The target was the RNase H type-1 domain of the Jembrana disease virus Gag-Pol polyprotein.

Target sequence: IERYPTYYTDGGKKGSKAAAAYWREGKIRREVFPGTNQQAELKAVLMALQDGPAKMNIITDSRYAFEGMREEPETWGREGLWKEIGEELRRKEYVGVSWVPGHKGIGGNTEVDQEVQKALQ

Starting minibinder: VIRYRDGVRPERIEELRRDLARGILVLRLTFIDDRGGTAVAEGIVFRRVRPGAPPEPFDEDAIAAQIERIRRVVAAELAARRRR

In silico complex, binder last:
Amino acid sequence: IERYPTYYTDGGKKGSKAAAAYWREGKIRREVFPGTNQQAELKAVLMALQDGPAKMNIITDSRYAFEGMREEPETWGREGLWKEIGEELRRKEYVGVSWVPGHKGIGGNTEVDQEVQKALQ
Amino acid sequence: VIRYRDGVRPERIEELRRDLARGILVLRLTFIDDRGGTAVAEGIVFRRVRPGAPPEPFDEDAIAAQIERIRRVVAAELAARRRR
Repeated sequence: IERYPTYYTDGGKKGSKAAAAYWREGKIRREVFPGTNQQAELKAVLMALQDGPAKMNIITDSRYAFEGMREEPETWGREGLWKEIGEELRRKEYVGVSWVPGHKGIGGNTEVDQEVQKALQ
Repeated sequence: VIRYRDGVRPERIEELRRDLARGILVLRLTFIDDRGGTAVAEGIVFRRVRPGAPPEPFDEDAIAAQIERIRRVVAAELAARRRR
């Protein structure tokens, strides 16, 4: 049984168009913007942090987002999405971030990937 | 059925202590299924650190639940790899 709510995140890019999304128990938030694949991955994490409660979990397959969140807070304090992620993390009581490999075969990973792909069409 | 091992290498013990003082715990999990498939997944736990207060213990039940969720996602990934 889930102790804290889990948000599945994903991001993608087609051409100059980036899409970011999270999924939790049928609830979806997505955003389309001009940007890179990395920016989409970060935006998805940020949206989950912004909307999630003080104690929560995030699942990502983005090595870029996961490794960056592990780094020193001064790296996050620059500008843009990393700064915003750092600000959200400092306001939380507990955040569990999980990096998982490969294609997402079940559950929220599949749902969030589908929403990203729809948004990029 | 998937089994896993937590891995904290000796050369990372000082890094672990620094992370814990900042309210961070890093997990690296190697999963091995019944068919010999393997996968690695990783986790980061962020816990709020209050200035001037001693660090509170991590929520072990929350960490265990996170590991179980990772296990389920990895199991699905390994099964999907076999369907090719």

All structures and binding outcomes here were predicted computationally, and none was measured in an assay.

## Candidate 1: R48Y and Q66M

With R48Y and Q66M, predicted binding went down, so the starting design remained the running best. In a binder loop, R48 had held target E93 through a salt bridge and a backbone hydrogen bond. Tyrosine traded both for contacts with target E74 and R90. On the binder's helix, methionine gave up the hydrogen bonds from Q66 to target Y94, V97 and S98. Either loss could have mattered.

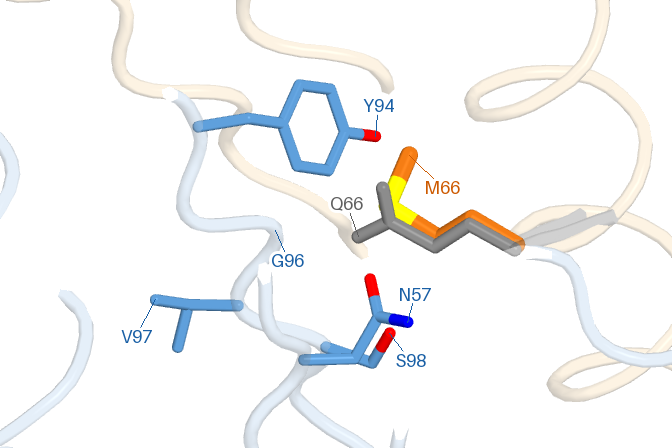
Q66M, with the old side chain in gray, the new one in orange, and target N57, Y94, G96, V97 and S98 in blue. In every panel, a dashed line is a polar contact in that particular model; the text follows the consensus of the predictions, so the two can differ.

## Candidate 2: I44A

The I44A variant had a predicted affinity similar to the running best and was not kept. On the binder's third strand, isoleucine had rested against target F66, M69 and R70. Alanine lost the M69 contact but kept the others, along with the backbone hydrogen bond to target V97. That preserved strand pairing may explain why a smaller side chain was tolerated.

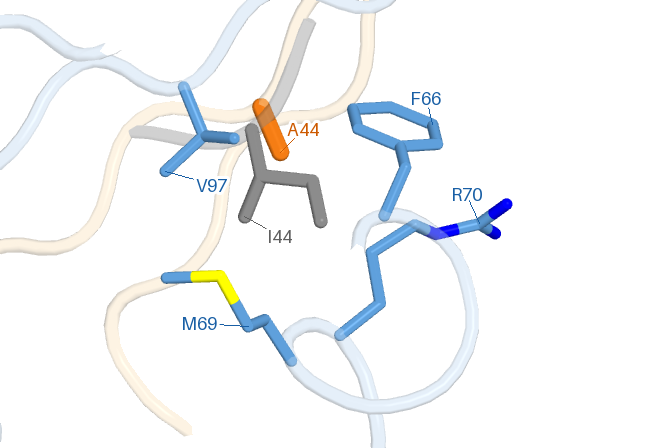
I44A beside target F66, M69, R70 and V97.

## Candidate 3: E42D and R69Q

The computed verdict on E42D with R69Q was essentially unchanged binding, and neither was retained. On the third strand, the shorter aspartate still formed a salt bridge with target R63 and a backbone bond with W99. On the helix, glutamine lost arginine's links to target E2 and T6, but hydrogen-bonded to Y8. Arginine's salt bridge to E2 therefore looked dispensable, unless the two mutations offset each other.

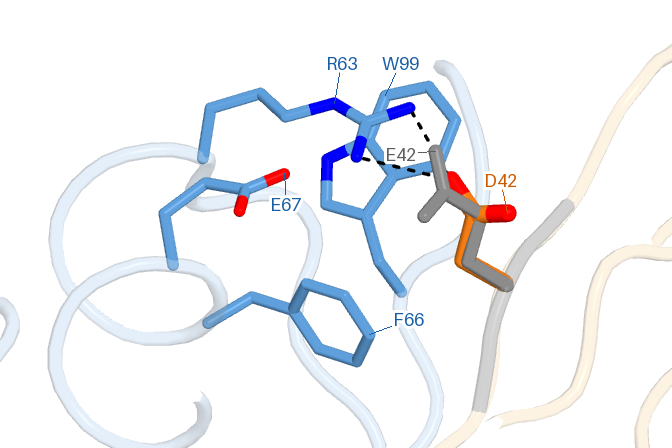
E42D with target R63, F66, E67 and W99.

## Candidate 4: V45D

The V45D mutation was predicted to weaken binding greatly relative to the running best and was discarded. This third-strand valine had leaned against the ring of target Y94. With aspartate, the binder could not be placed reliably, leaving no new contacts to interpret. Plausibly, a charge was costly to bury there, and aspartate's low strand propensity disturbed the backbone pairing on either side.

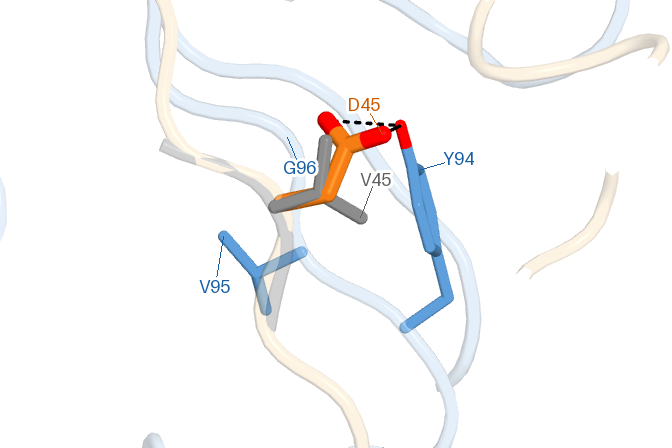
V45D near target Y94, V95 and G96.

## Candidate 5: V26D and A62W

For V26D with A62W, binding was expected to fall slightly, and both were dropped. On the second strand, aspartate turned valine's contact with target R70 into a salt bridge. On the helix, A62 had nestled against target R3, Y4 and Y94, whereas tryptophan found no stable partner, and the binder shifted. The large ring may not have fitted, though its effect was not isolated.

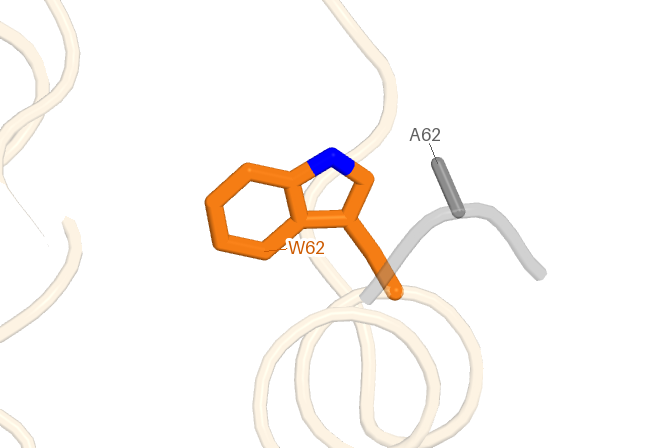
A62W, with the old binder overlaid on the new pose and no target residue near enough to draw.

## Candidate 6: R48Y

R48Y alone in the binder was expected to lower affinity, leaving the running best as it was. The binder docked differently, with the loop tyrosine among target M69, P73, W76 and L89 and no longer bonded to E93. These hydrophobic contacts apparently did not compensate for losing the original arrangement. R48Y could thus have accounted for the decline in candidate 1 by itself.

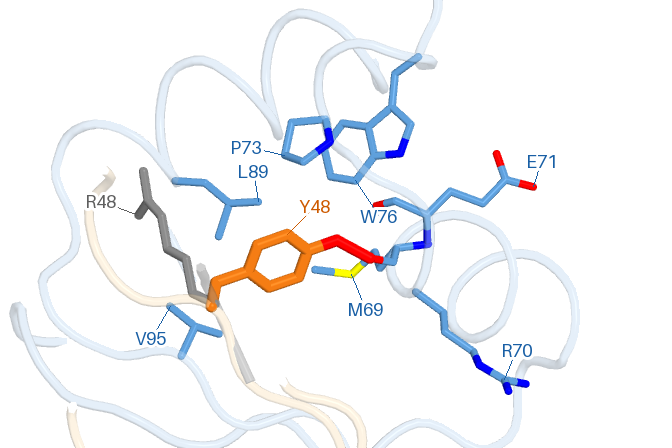
R48Y among target M69, E71, P73, W76, L89 and V95, with the old binder overlaid on the new pose.

## Candidate 7: R48S and E77D

With R48S and E77D, modelled binding went down, and the pair was set aside. Serine kept the loop's backbone bond to target E93, but the salt bridges from both binder R48 and R50 disappeared. On the helix, the shorter D77 still touched target G102 but no longer reached H103. Losing the charge pairing with E93 was a likely contributor, as with R48Y, although E77D could have shared the blame.

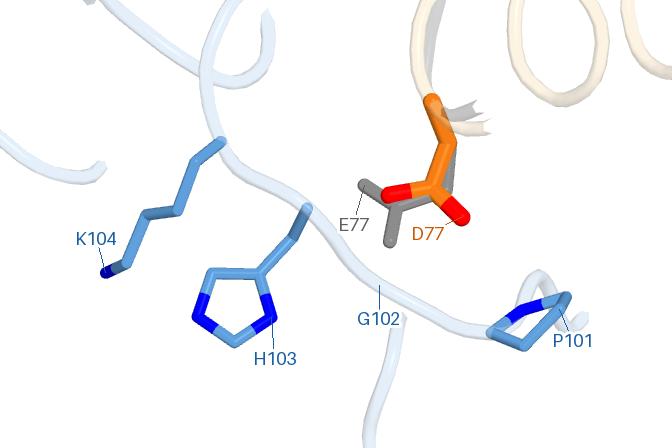
E77D beside target P101, G102, H103 and K104.

## Candidate 8: Q66M and R69E

The variant carrying Q66M and R69E had higher predicted affinity and became the running best. Both mutations sat on the helix. Methionine replaced glutamine's hydrogen bonds with close contact against target G96 and V97. Glutamate exchanged arginine's contacts with target E2, T6 and I59 for a hydrogen bond to Y8. A flexible nonpolar side chain may have been easier to bury against the target's sheet than an amide, but neither mutation could be credited alone.

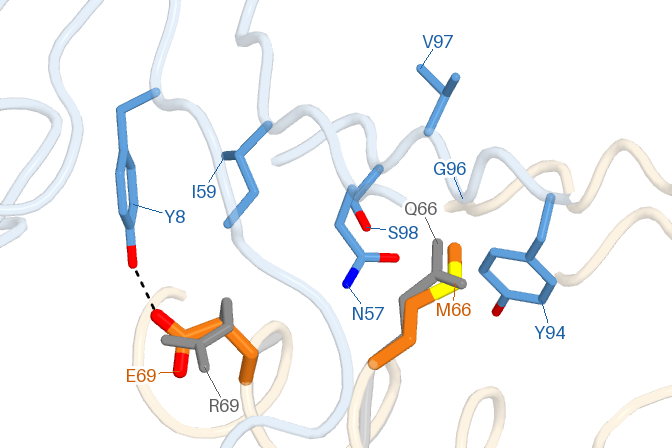
Q66M and R69E with target Y8, N57, I59, Y94, G96, V97 and S98.

## Candidate 9: E42L and R50H

The predicted verdict on E42L with R50H was little change in binding, so the running best stood. On the third strand, leucine lost the salt bridge to target R63 but removed an acid from beside E67, and it lay against F66 and W99. In the loop, histidine only grazed target E93, which arginine had bridged. Neither salt bridge seemed essential, perhaps because nonpolar contact and reduced repulsion made up the difference.

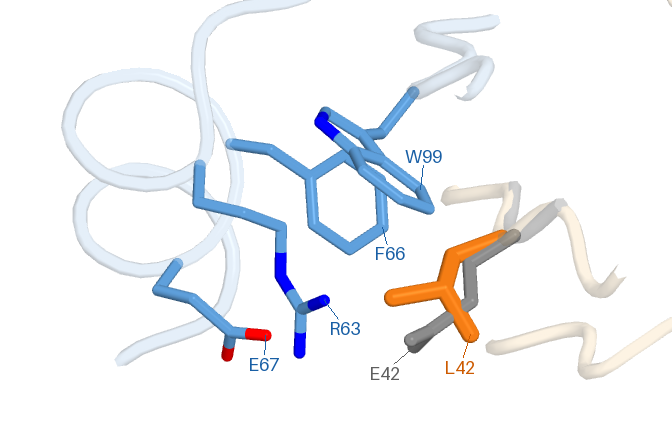
E42L with target R63, F66, E67 and W99.

## Candidate 10: G37E and G43L

For the mutations G37E and G43L, the prediction was improved binding, and both joined the running best. Both lay on the third strand, where position 37 had no lasting target contact before or after. G43 had only skimmed the target, while leucine settled against target G96, V97 and S98. Binder M66 now met target N57 and I59. Leucine plausibly filled a gap over the sheet, though an indirect contribution from G37E could not be excluded.

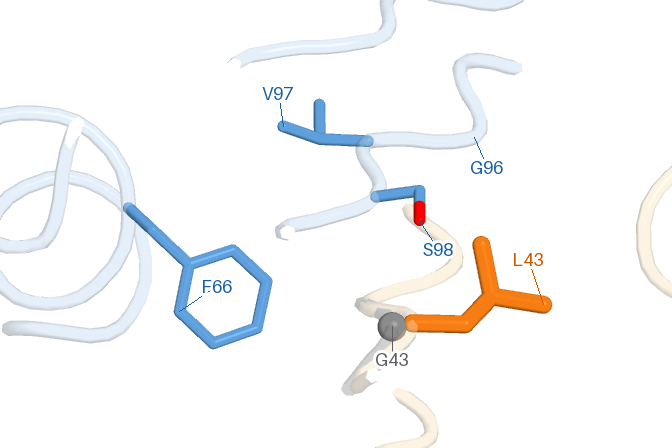
G43L beside target F66, G96, V97 and S98.

## Candidate 11: E69R and V73N

For E69R with V73N, binding was expected to fall, and neither was carried forward. The restored helix arginine regained its salt bridge to target E2 and hydrogen-bonded to T6 and Y8. One turn along, asparagine gave up valine's contact with target V100 in favor of I106 and a hydrogen bond to Y8. The added polar bonds may not have repaid the lost hydrophobic contact, or the reversion may have undone part of candidate 8's gain.

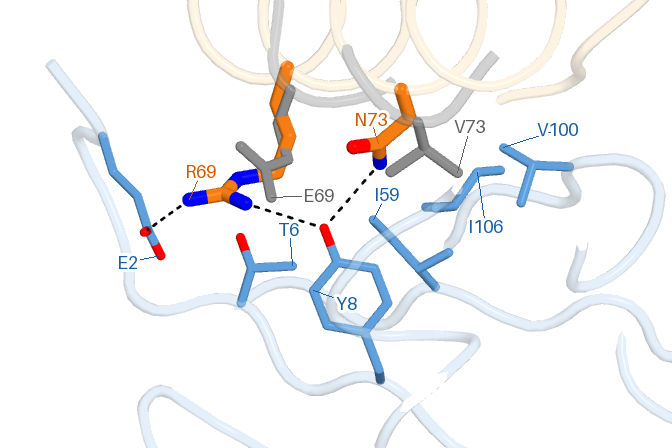
E69R and V73N with target E2, T6, Y8, I59, V100 and I106.

## Candidate 12: R22M

R22M in the binder was expected to raise affinity, and it was added to the running best. The loop arginine had hydrogen-bonded to the backbone of target E71 and touched E72. Methionine merely brushed target P73 and E74, so its own contacts did not explain the gain. The benefit may have been indirect: binder I44 regained target M69, while binder R12 and E42 no longer sat close to the like charges of target R70 and E67, respectively.

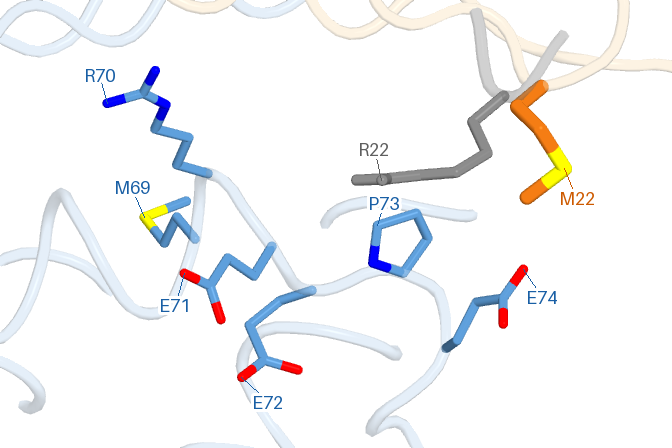
R22M alongside target residues M69 through E74.

## Candidate 13: R72E

With R72E, computed binding stayed about level, and the mutation was not adopted. This helix arginine had sat near target R3, and glutamate converted that pairing of like charges into a salt bridge. Binder A65 lost its contact with the same target residue, however. Salt bridges to flexible chain ends often contribute little, which may have been the case here.

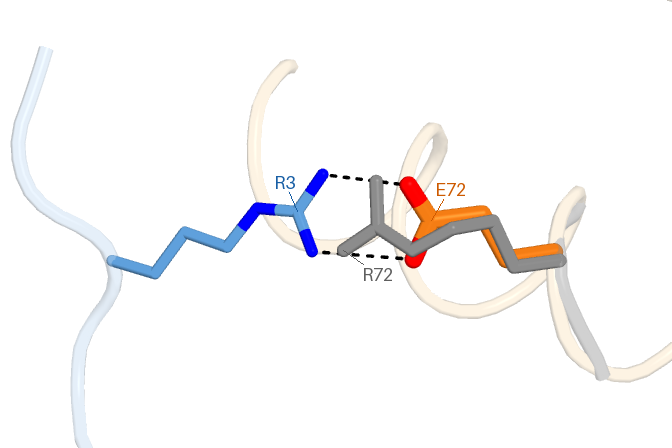
R72E next to target R3.

## Candidate 14: E69T and E77S

The variant with E69T and E77S was similar to the running best in predicted affinity and was left behind. On the helix, threonine lost glutamate's hydrogen bonds to target T6 and Y8. Serine bonded to the backbone of target G102, which E77 had only lightly touched. Either the changes cancelled, or the hydrogen bonds at binder position 69 were worth little.

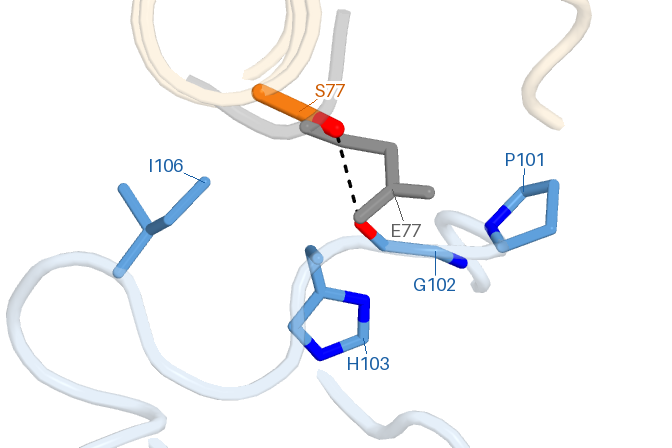
E77S with target P101, G102, H103 and I106.

## Candidate 15: M22R and I44A

The modelled verdict on M22R with I44A was reduced binding, so the running best kept M22 and I44. The loop arginine bonded to the backbone of target R70 and E71, while binder E42 again approached the like charge of target E67. On the strand, alanine once more lost target M69. Since I44A had been neutral in the starting design and R22M had helped alone, the reversion was the likelier cause.

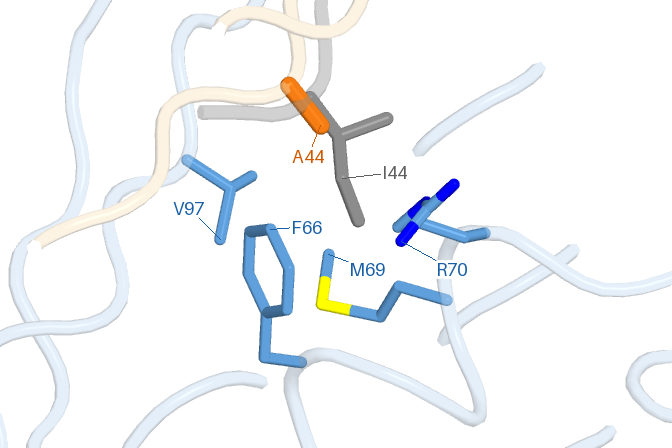
I44A with target F66, M69, R70 and V97.

## Candidate 16: V45Y

The V45Y mutation was predicted to leave binding roughly unchanged relative to the running best and was not taken up. Tyrosine lay against target Y94 as the third-strand valine had. Taken with V45D, this suggested that the position needed an uncharged, strand-friendly side chain with some hydrophobic surface, and that extra size added little.

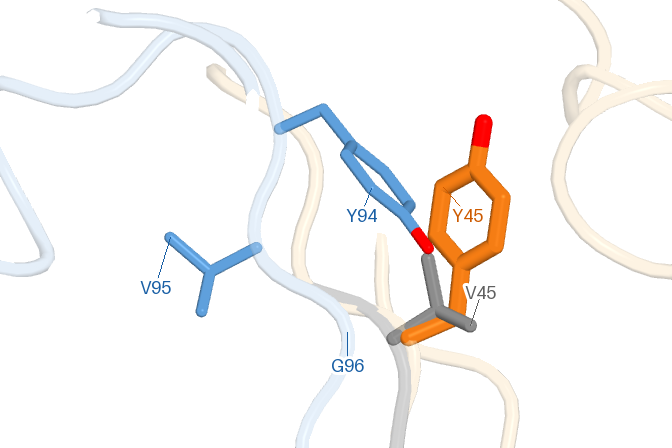
V45Y near target Y94, V95 and G96.

## The overall best design

The best design was candidate 12, which carried R22M, G37E, G43L, Q66M and R69E. It was predicted to bind far better than the starting design, with a confidently modelled interface.

Final sequence: VIRYRDGVRPERIEELRRDLAMGILVLRLTFIDDRGETAVAELIVFRRVRPGAPPEPFDEDAIAAMIEEIRRVVAAELAARRRR

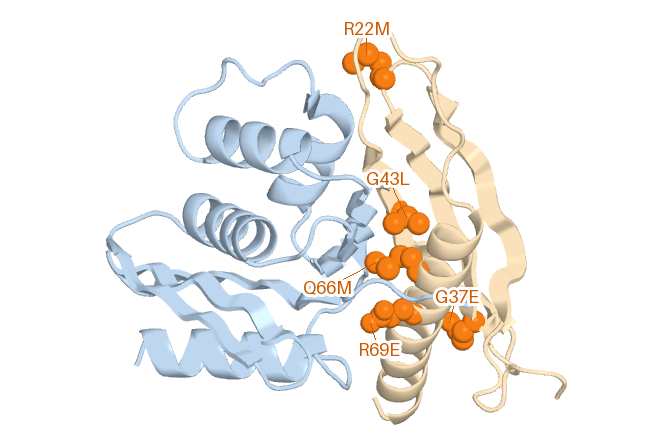
The whole final complex, with the target in pale blue, the binder in pale orange and the side chains that differ from the start as orange spheres.

## What this target wanted from a binder

The predictions favored a binder strand and adjoining loop paired along the target's sheet, with backbone bonds from binder positions 42, 44, 46 and 48 to target W99, V97, V95 and E93. Hydrophobic side chains suited the middle of this stretch: valine or tyrosine at 45 against target Y94, and probably leucine at 43 over G96 and S98. Binder F46 contacted target M69 and L89 but was never varied. Position 44 tolerated alanine, and 42 accepted aspartate or leucine in paired mutations. In the binder's loops, the predictions favored arginine at 48, opposite target E93, and methionine over arginine at 22.

On the helix, the favored design had a small alanine at 62, methionine at 66 near target I59, and valine at 73 against target V100. Glutamate or threonine served at 69. All of these helix preferences came from paired mutations and were correspondingly less certain.

The predictions argued most strongly against aspartate at binder position 45, then against replacing R48, and more tentatively against bulk at 62 or a polar residue at 73. Extra salt bridges brought no evident gain, so the predictions favored preserving the strand pairing and its R48 anchor while filling in the nonpolar surface alongside.